# Refining a minibinder against an archaeal 8-oxo-dGTP diphosphatase

The site considered here, on the 8-oxo-dGTP diphosphatase of Candidatus Bathyarchaeota archaeon, poses a problem of mixed chemistry. A loop runs into a helix beside strands that carry both aromatic and charged side chains. A binder has to cover greasy surface while making up for any water it strips from polar groups.

The target sequence: MLKTVETVSFLLIKDSKILVERRRKYRINDPGAIVVPGGHVDPGETHIEAVKRELLEEVGVDCDSFRFFDRMLCESDTEYQMNSWYICESWKGKPVVTEAEEIFYLGGDELDKLSLVYDRKVISRLFREEIVPKSNYL

The starting minibinder, 70 residues long: MEYDPDKYLFEILYNSGTNKAYVLVKELDENGLYWLVDEREEDAEVVAEEFGIDVDDLYELGFIEVRRRQ

The predicted pose of the binder on its target:
């Protein structure tokens, strides 16, 4: 029986777009994939502790205000990941690349660039329900 | 199911899109590592009553962590 591990992802929203990363090509899982950033929940961590740690490690941002958004069982090459997506509220600073090849923002019309079906499903819902388009073209 | 509070942690995650909450049951192993051993999804009000929490807190916070004692 394959082991199910817990993972978390963080949703940084700015100017009606969400932050994503491109994984480095030498990674074993999903090399070069464009994904919503996150990581494993470490032993003894709650989800909020894990997402706060991953946010700092992956993009150098500190945040104390999160809201659970969605949860989905995701299959990877080596394990099942029960992943939970958290919206980061009231975050400040400029995200910086650390371990990923690059980080950048995706708009709601660019969701086909996400490499994983799980991210596409969740982010599609995010754009329908949580991200209000800016009225700057009128 | 009966849960020893010295060995179990409950994480309750509220999904406003469905008005349901996930109840994650984690068990502490002999090495001090938590493992997800059970999960269910139920109406948020049912979960709040089960754990004795104010459902409005769950709506506001989106998550609550609970350890139970006998």
């Amino acid at each position: 029986m394959l082991k199910t591990v817990e993972t978390v992802s963080f949703l940084l929203i700015k100017d009606s777009k969400i932050l994503v990363e491109r994984r480095r090509k030498y990674r074993i899982n999903d090399p070069g994939a464009i994904v919503v950033p996150g990581g494993h929940v470490d032993p003894g961590e709650t989800h909020i502790e894990a997402v706060k740690r991953e946010l700092l490690e992956e993009v150098g941002v500190d945040c104390d205000s999160f809201r659970f958004f969605d949860r989905m069982l995701c299959e990877s090459d080596t394990e099942y990941q029960m992943n939970s997506w958290y919206i980061c509220e009231s975050w400040k600073g400029k995200p910086v690349v650390t371990e990923a090849e690059e980080i950048f923002y995706l708009g709601g019309d660019e969701l086909d660039k996400l490499s994983l079906v799980y991210d596409r499903k969740v982010i599609s819902r995010l754009f329908r329900e949580e991200i209000v388009p800016k009225s700057n073209y009128l | 199911m009966e849960y020893d509070p010295d060995k179990y942690l409950f994480e309750i995650l509220y999904n406003s899109g469905t008005n349901k909450a996930y109840v994650l049951v984690k068990e502490l192993d002999e090495n001090g590592l938590y493992w997800l051993v059970d999960e269910r999804e139920e109406d948020a009000e049912v979960v709040a009553e089960e754990f004795g929490i104010d459902v409005d807190d769950l709506y506001e916070l989106g998550f609550i962590e609970v350890r139970r004692r006998q």

All structures and binding effects described here are computed, not measured. Each trial makes one or more swaps in the template, meaning the best design so far, and is judged against it.

## Trial 1: K26Y

K26 lies on the binder's second strand. The starting design cannot be placed reliably on the target, so this lysine has no contacts to describe.

With K26Y, predicted binding improves. The tyrosine rests against the target's T46 and hydrogen-bonds to the backbone of H47, where the loop becomes a helix. A stiff ring with a polar tip probably suits this junction better than a flexible, charged chain. The variant becomes the template.

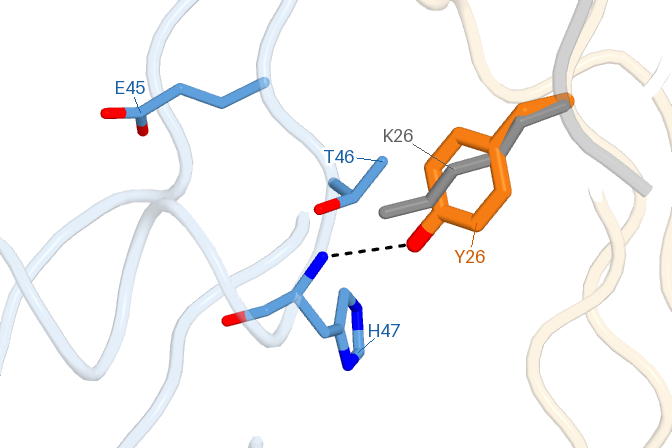
K26Y near the target's E45, T46 and H47, with the old binder laid onto the new pose; in close-ups the old side chain is gray, the new one orange and target residues blue. Here and below, any dashes link polar atoms that lie close in one sampled model; only those that persist from model to model count as bonds in the text.

## Trial 2: K20R + Y22F + L33K + W35Y

On the binder's second strand, K20 makes no lasting contact, while Y22 lies against the target's F68 and R71. On the third, L33 meets the target's G44, and W35 covers P43 and G44.

Following these swaps, modelled binding is enhanced. Each new residue has the same partners as the old, and R20 still has none, so the contacts neither explain the gain nor single out a swap. All four are carried forward.

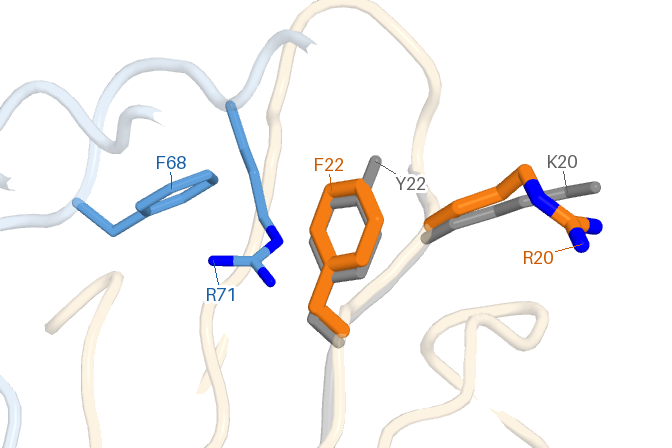
Y22F and K20R, shown with the target's F68 and R71.

## Trial 3: E11L + L13I + L24R + Y26H

The binder's E11, on its first strand, hydrogen-bonds to the target's T46 and to the backbone of H47 and I48, and also leans on H47. L13 nestles against the target's F68 and Y86, L24 touches H47, and Y26 holds the loop-helix junction.

Should this set be adopted, the target is expected to be held far more weakly. No dependable pose remains. Three of the swaps alter residues gathered around the target's H47, which may be too much disruption in one place, but the blame cannot be divided. The template stays.

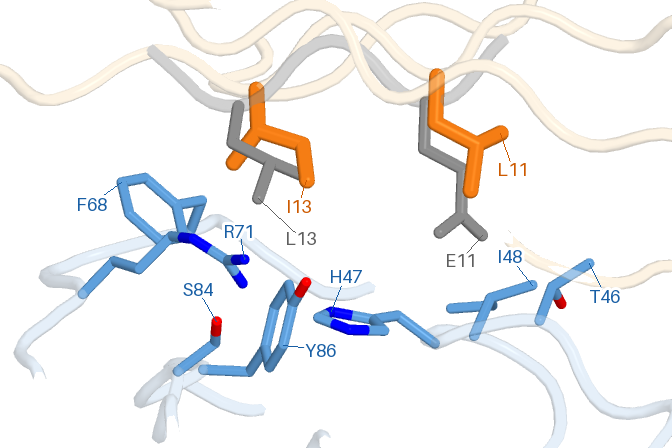
L13I and E11L, with the variant laid onto the earlier pose, beside the target's T46, H47, I48, F68, R71 and Y86.

## Trial 4: Y34A

Y34, on the binder's third strand, rests its ring against the target's T46.

With Y34A, computed binding improves. The ring contact is gone, but the backbone of A34 now hydrogen-bonds to the backbone of the target's G44 and E45. The tyrosine may have been a spacer that kept the main chains apart, in which case a small side chain lets them meet. A34 joins the template.

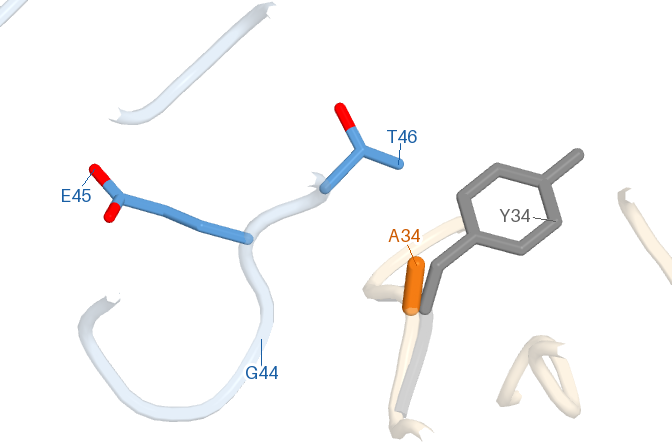
Y34A beside the target's G44, E45 and T46.

## Trial 5: E11L

This swap from trial 3 is now made alone. The binder's E11 is hydrogen-bonded to the target's T46 and to the backbone of H47 and I48, and lies against H47.

Following E11L, predicted binding is sharply reduced. Leucine still touches H47 but forms none of those hydrogen bonds. The binder's Y26 also loses its bond to H47, and F63 leaves the target's Y86. New contacts, from the binder's L24 to R71 and from F63 to F66, do not compensate.

The first turn of a helix exposes backbone NH groups and carries partial positive charge. Glutamate likely caps this end, whereas leucine would cover those groups without satisfying them. E11 is kept.

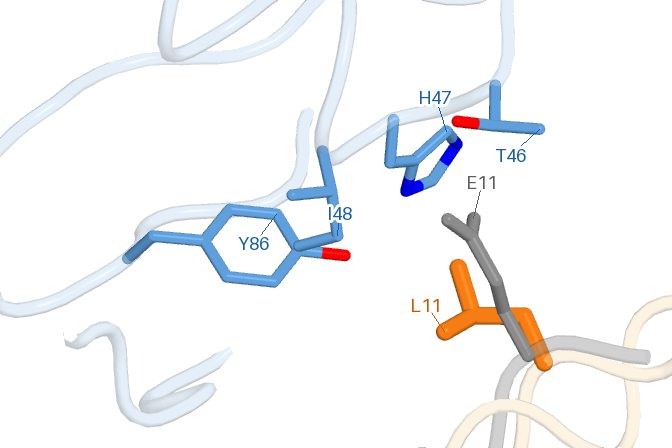
E11L with the target's T46, H47, I48 and Y86.

## Trial 6: L9M + L13M + K33Q + L36N

The binder's L9 touches the target's T46, L13 spans F68 and Y86, K33 meets G44, and L36 lies against E6.

Should these swaps be adopted, the modelled hold on the target will be weaker. M9 and Q33 keep their partners, but M13 touches only F68, and N36 merely grazes E6. Thinner packing at positions 13 and 36 is a plausible cause, though neither is tested alone. None is kept.

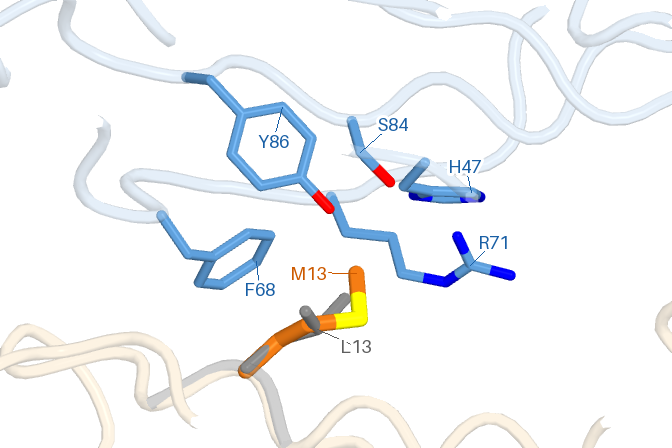
L13M among the target's H47, F68, R71 and Y86.

## Trial 7: E39D + F63V

E39, on the binder's third strand, forms a salt bridge with the target's R71 but also sits near the negatively charged E6. F63, on the fourth strand, contacts the target's I48 and Y86.

With E39D + F63V, predicted binding improves. The shorter D39 keeps the salt bridge without crowding E6. V63 retains I48 and Y86 and adds R67 and F68, perhaps because a compact side chain settles closer to the target. The binder's E11 also fits more snugly against T46. Less repulsion, better packing or both could account for the gain, and both swaps enter the template.

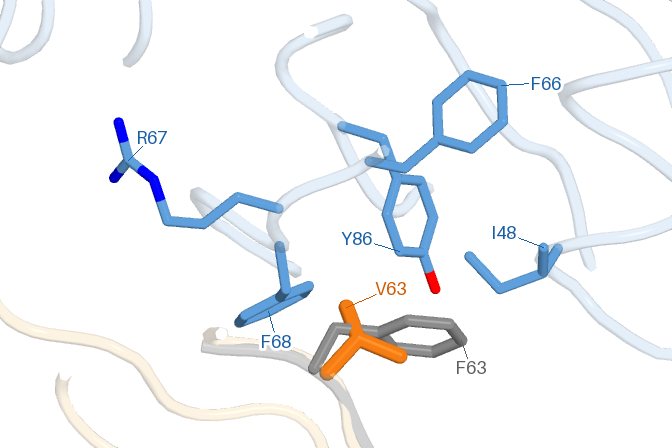
F63V with the target's I48, F66, R67, F68 and Y86.

## Trial 8: L61R

L61, in the binder's second helix, only brushes the target's F66 and R67.

Following L61R, computed binding is essentially unaltered. Arginine is just as peripheral, which may be why its charge matters little. The binder's V63 loses touch with F68 and Y86 at no evident cost. The template keeps L61.

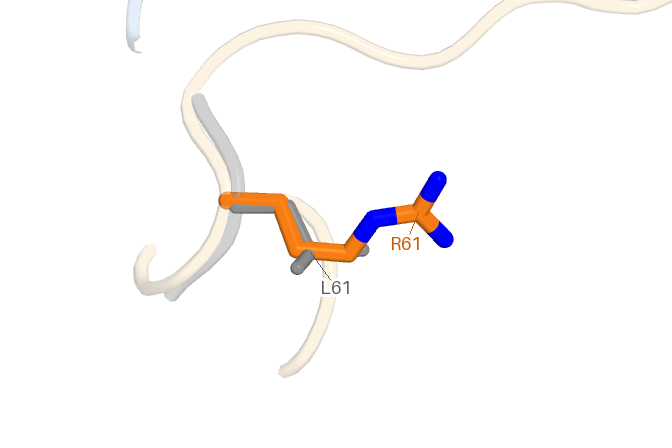
L61R, with no target residue close enough to be drawn.

## Trial 9: Y14E + L36I

Y14, on the binder's first strand, skims the target's F68, while L36 rests against E6.

Should this pair be adopted, the target is predicted to be held more weakly. Both positions keep their contacts, but the binder's N15 loses its hydrogen bond to the target's D70. A new negative charge at 14 might disturb that neighbor, although the isoleucine could also be responsible. Both swaps are dropped.

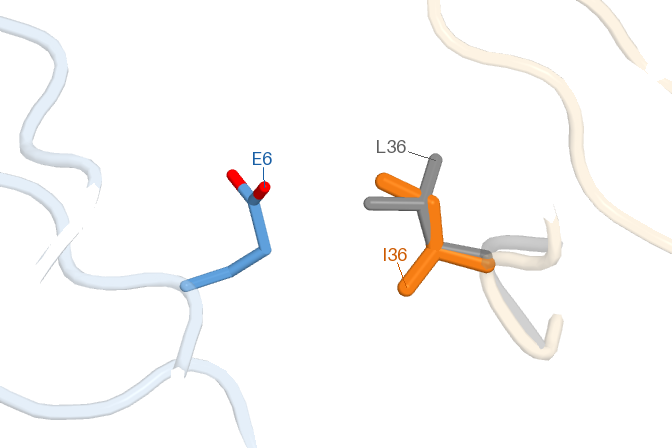
L36I next to the target's E6.

## Trial 10: Y14F

This swap removes only the hydroxyl from the binder's Y14, which has a glancing contact with the target's F68.

With Y14F, modelled binding weakens. Phenylalanine makes the same faint contact, so the interface offers no explanation. Both replacements tried here lack the phenol group, which might matter within the binder itself. Y14 stays.

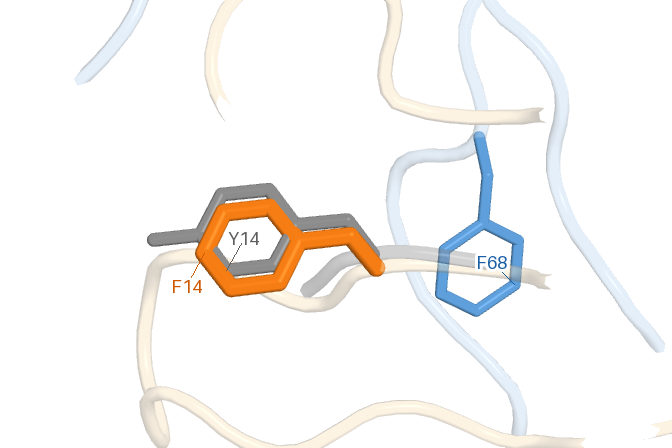
Y14F near the target's F68.

## Trial 11: F22Y

The binder's F22 lies against the target's F68 and R71, and this swap restores the original tyrosine.

Following F22Y, predicted binding is effectively unchanged. Y22 has the same partners, suggesting that the ring does the work and the hydroxyl is incidental. It also hints that the gain in trial 2 came from the other swaps. The template retains F22.

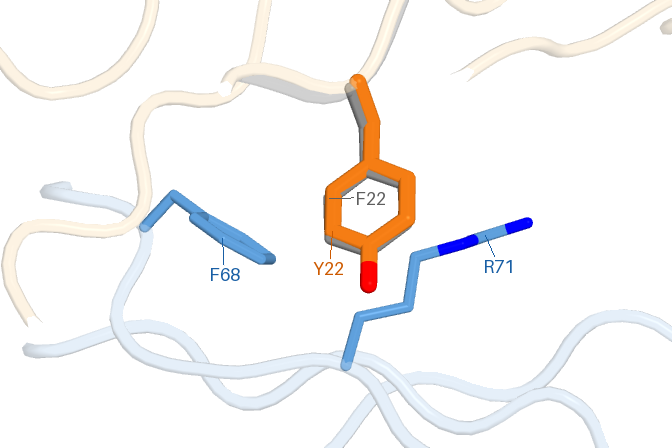
F22Y with the target's F68 and R71.

## Trial 12: N15D + F22Y

The binder's N15, on its first strand, touches the target's F68 and hydrogen-bonds to D70 and R125. F22 again starts against F68 and R71.

Should both swaps be adopted, the target is expected to be held about equally tightly. Y22 keeps its contacts. D15 still touches F68 and forms a salt bridge with R125, but now faces the like charge of D70. Since F22Y alone makes little difference, attraction and repulsion at 15 probably cancel. The template is unchanged.

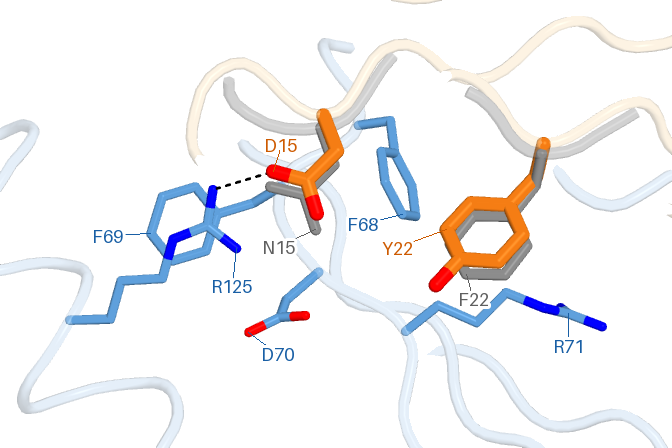
N15D and F22Y with the target's F68, D70, R71 and R125.

## Trial 13: R69P

R69 sits in the binder's tail and has no persistent contact with the target.

With R69P, computed binding holds steady. Proline makes no contact either, and a chain end can probably absorb its rigidity. As in trial 8, the binder's V63 slips away from F68 and Y86, so these particular contacts seem dispensable. R69 remains.

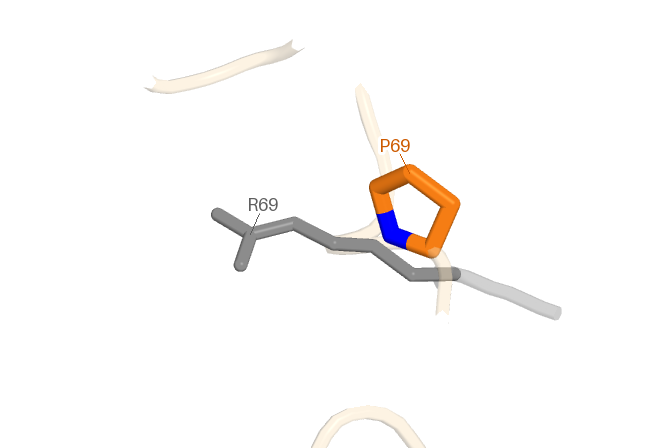
R69P, with no target residue near enough to appear.

## Trial 14: I53V

I53 lies in a binder loop and does not engage the target.

Following I53V, modelled binding is much the same. Valine also stays clear of the interface, where such a small trim would presumably matter more. The swap is not carried forward.

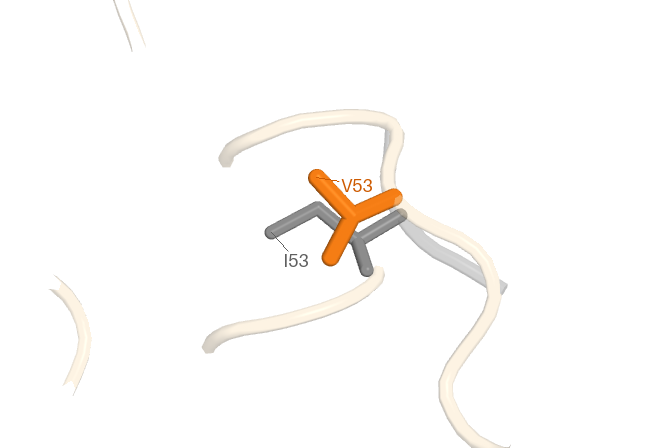
I53V, with no target residue within drawing range.

## Trial 15: F22A + Y26W + K33P + L36F

The binder's F22 contacts the target's F68 and R71, and Y26 contacts T46 and the H47 backbone. K33 touches G44, and L36 touches E6.

Should these swaps be adopted, the predicted hold on the target will be far weaker. The binder can no longer be placed with confidence. Alanine removes a ring, tryptophan lacks the tyrosine hydroxyl, proline may distort the strand beside A34, and phenylalanine adds bulk. Any of these could contribute, and the template stands.

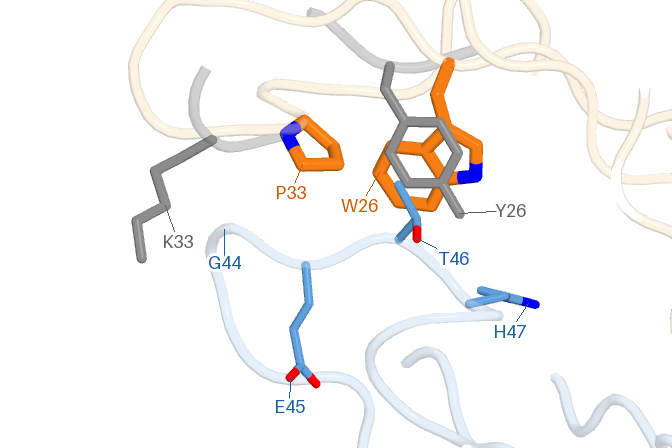
Y26W and K33P, with the variant laid onto the earlier pose, near the target's G44, E45, T46 and H47.

## Trial 16: E11Y + F22Y + A34E + G62L

The binder's E11 caps the target helix at H47, F22 lies against F68 and R71, and A34 pairs with the backbone of G44 and E45. G62, in a loop, just skirts the target's R67 and F68.

With these swaps, computed binding weakens greatly, and the binder takes a different pose. Y11 scarcely reaches the target's R71. Y22 moves to E6, V41 and H47 and hydrogen-bonds to the E45 backbone. E34 lies against F68 and pairs with its backbone, while L62 meets M82. Losing the glutamate at 11 is a likely factor given trial 5, though the swaps at 34 and 62 may add to it. None is adopted.

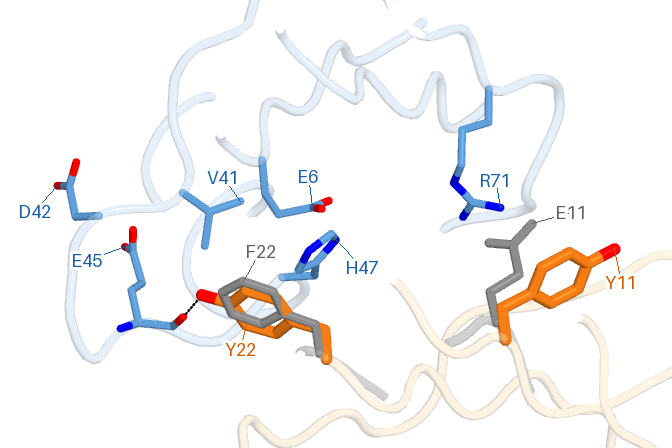
F22Y and E11Y, with the old binder laid onto the new pose, among the target's E6, V41, E45, H47 and R71.

## The best design

The best design is the template from trial 7, carrying K20R + Y22F + K26Y + L33K + Y34A + W35Y + E39D + F63V. It is predicted to bind far better than the start, with a confidently modelled interface.

Its sequence: MEYDPDKYLFEILYNSGTNRAFVLVYELDENGKAYLVDDREEDAEVVAEEFGIDVDDLYELGVIEVRRRQ

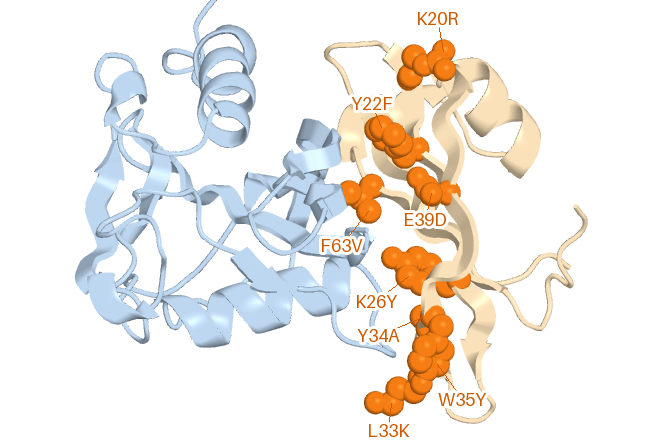
The final complex, with the target pale blue, the binder pale orange and side chains that differ from the start as orange spheres.

## What this target wants

The predictions favor a binder that satisfies the backbone where the target's loop becomes a helix. That means glutamate at binder position 11 to cap H47 and I48, tyrosine at 26 to cover T46 and bond to H47, and a small residue at 34 so that the main chain can reach G44 and E45. The binder's L24, K33 and Y35 surround this region, though none is tested alone.

Over the target's strands, the favored design has leucine at binder position 13 against F68 and Y86, phenylalanine or tyrosine at 22 against F68 and R71, and a compact valine at 63 beside I48. L36 rests on the target's E6, while a short acid at 39 pairs with R71 and avoids E6. Position 15, between the target's D70 and R125, accepts asparagine or aspartate.

Above all, the predictions argue against trading E11 for a hydrophobic side chain. They also disfavor a bulky ring at 34 and replacing Y14, despite its slight contact. The swaps tried at peripheral positions 53, 61 and 69 offer no predicted gain.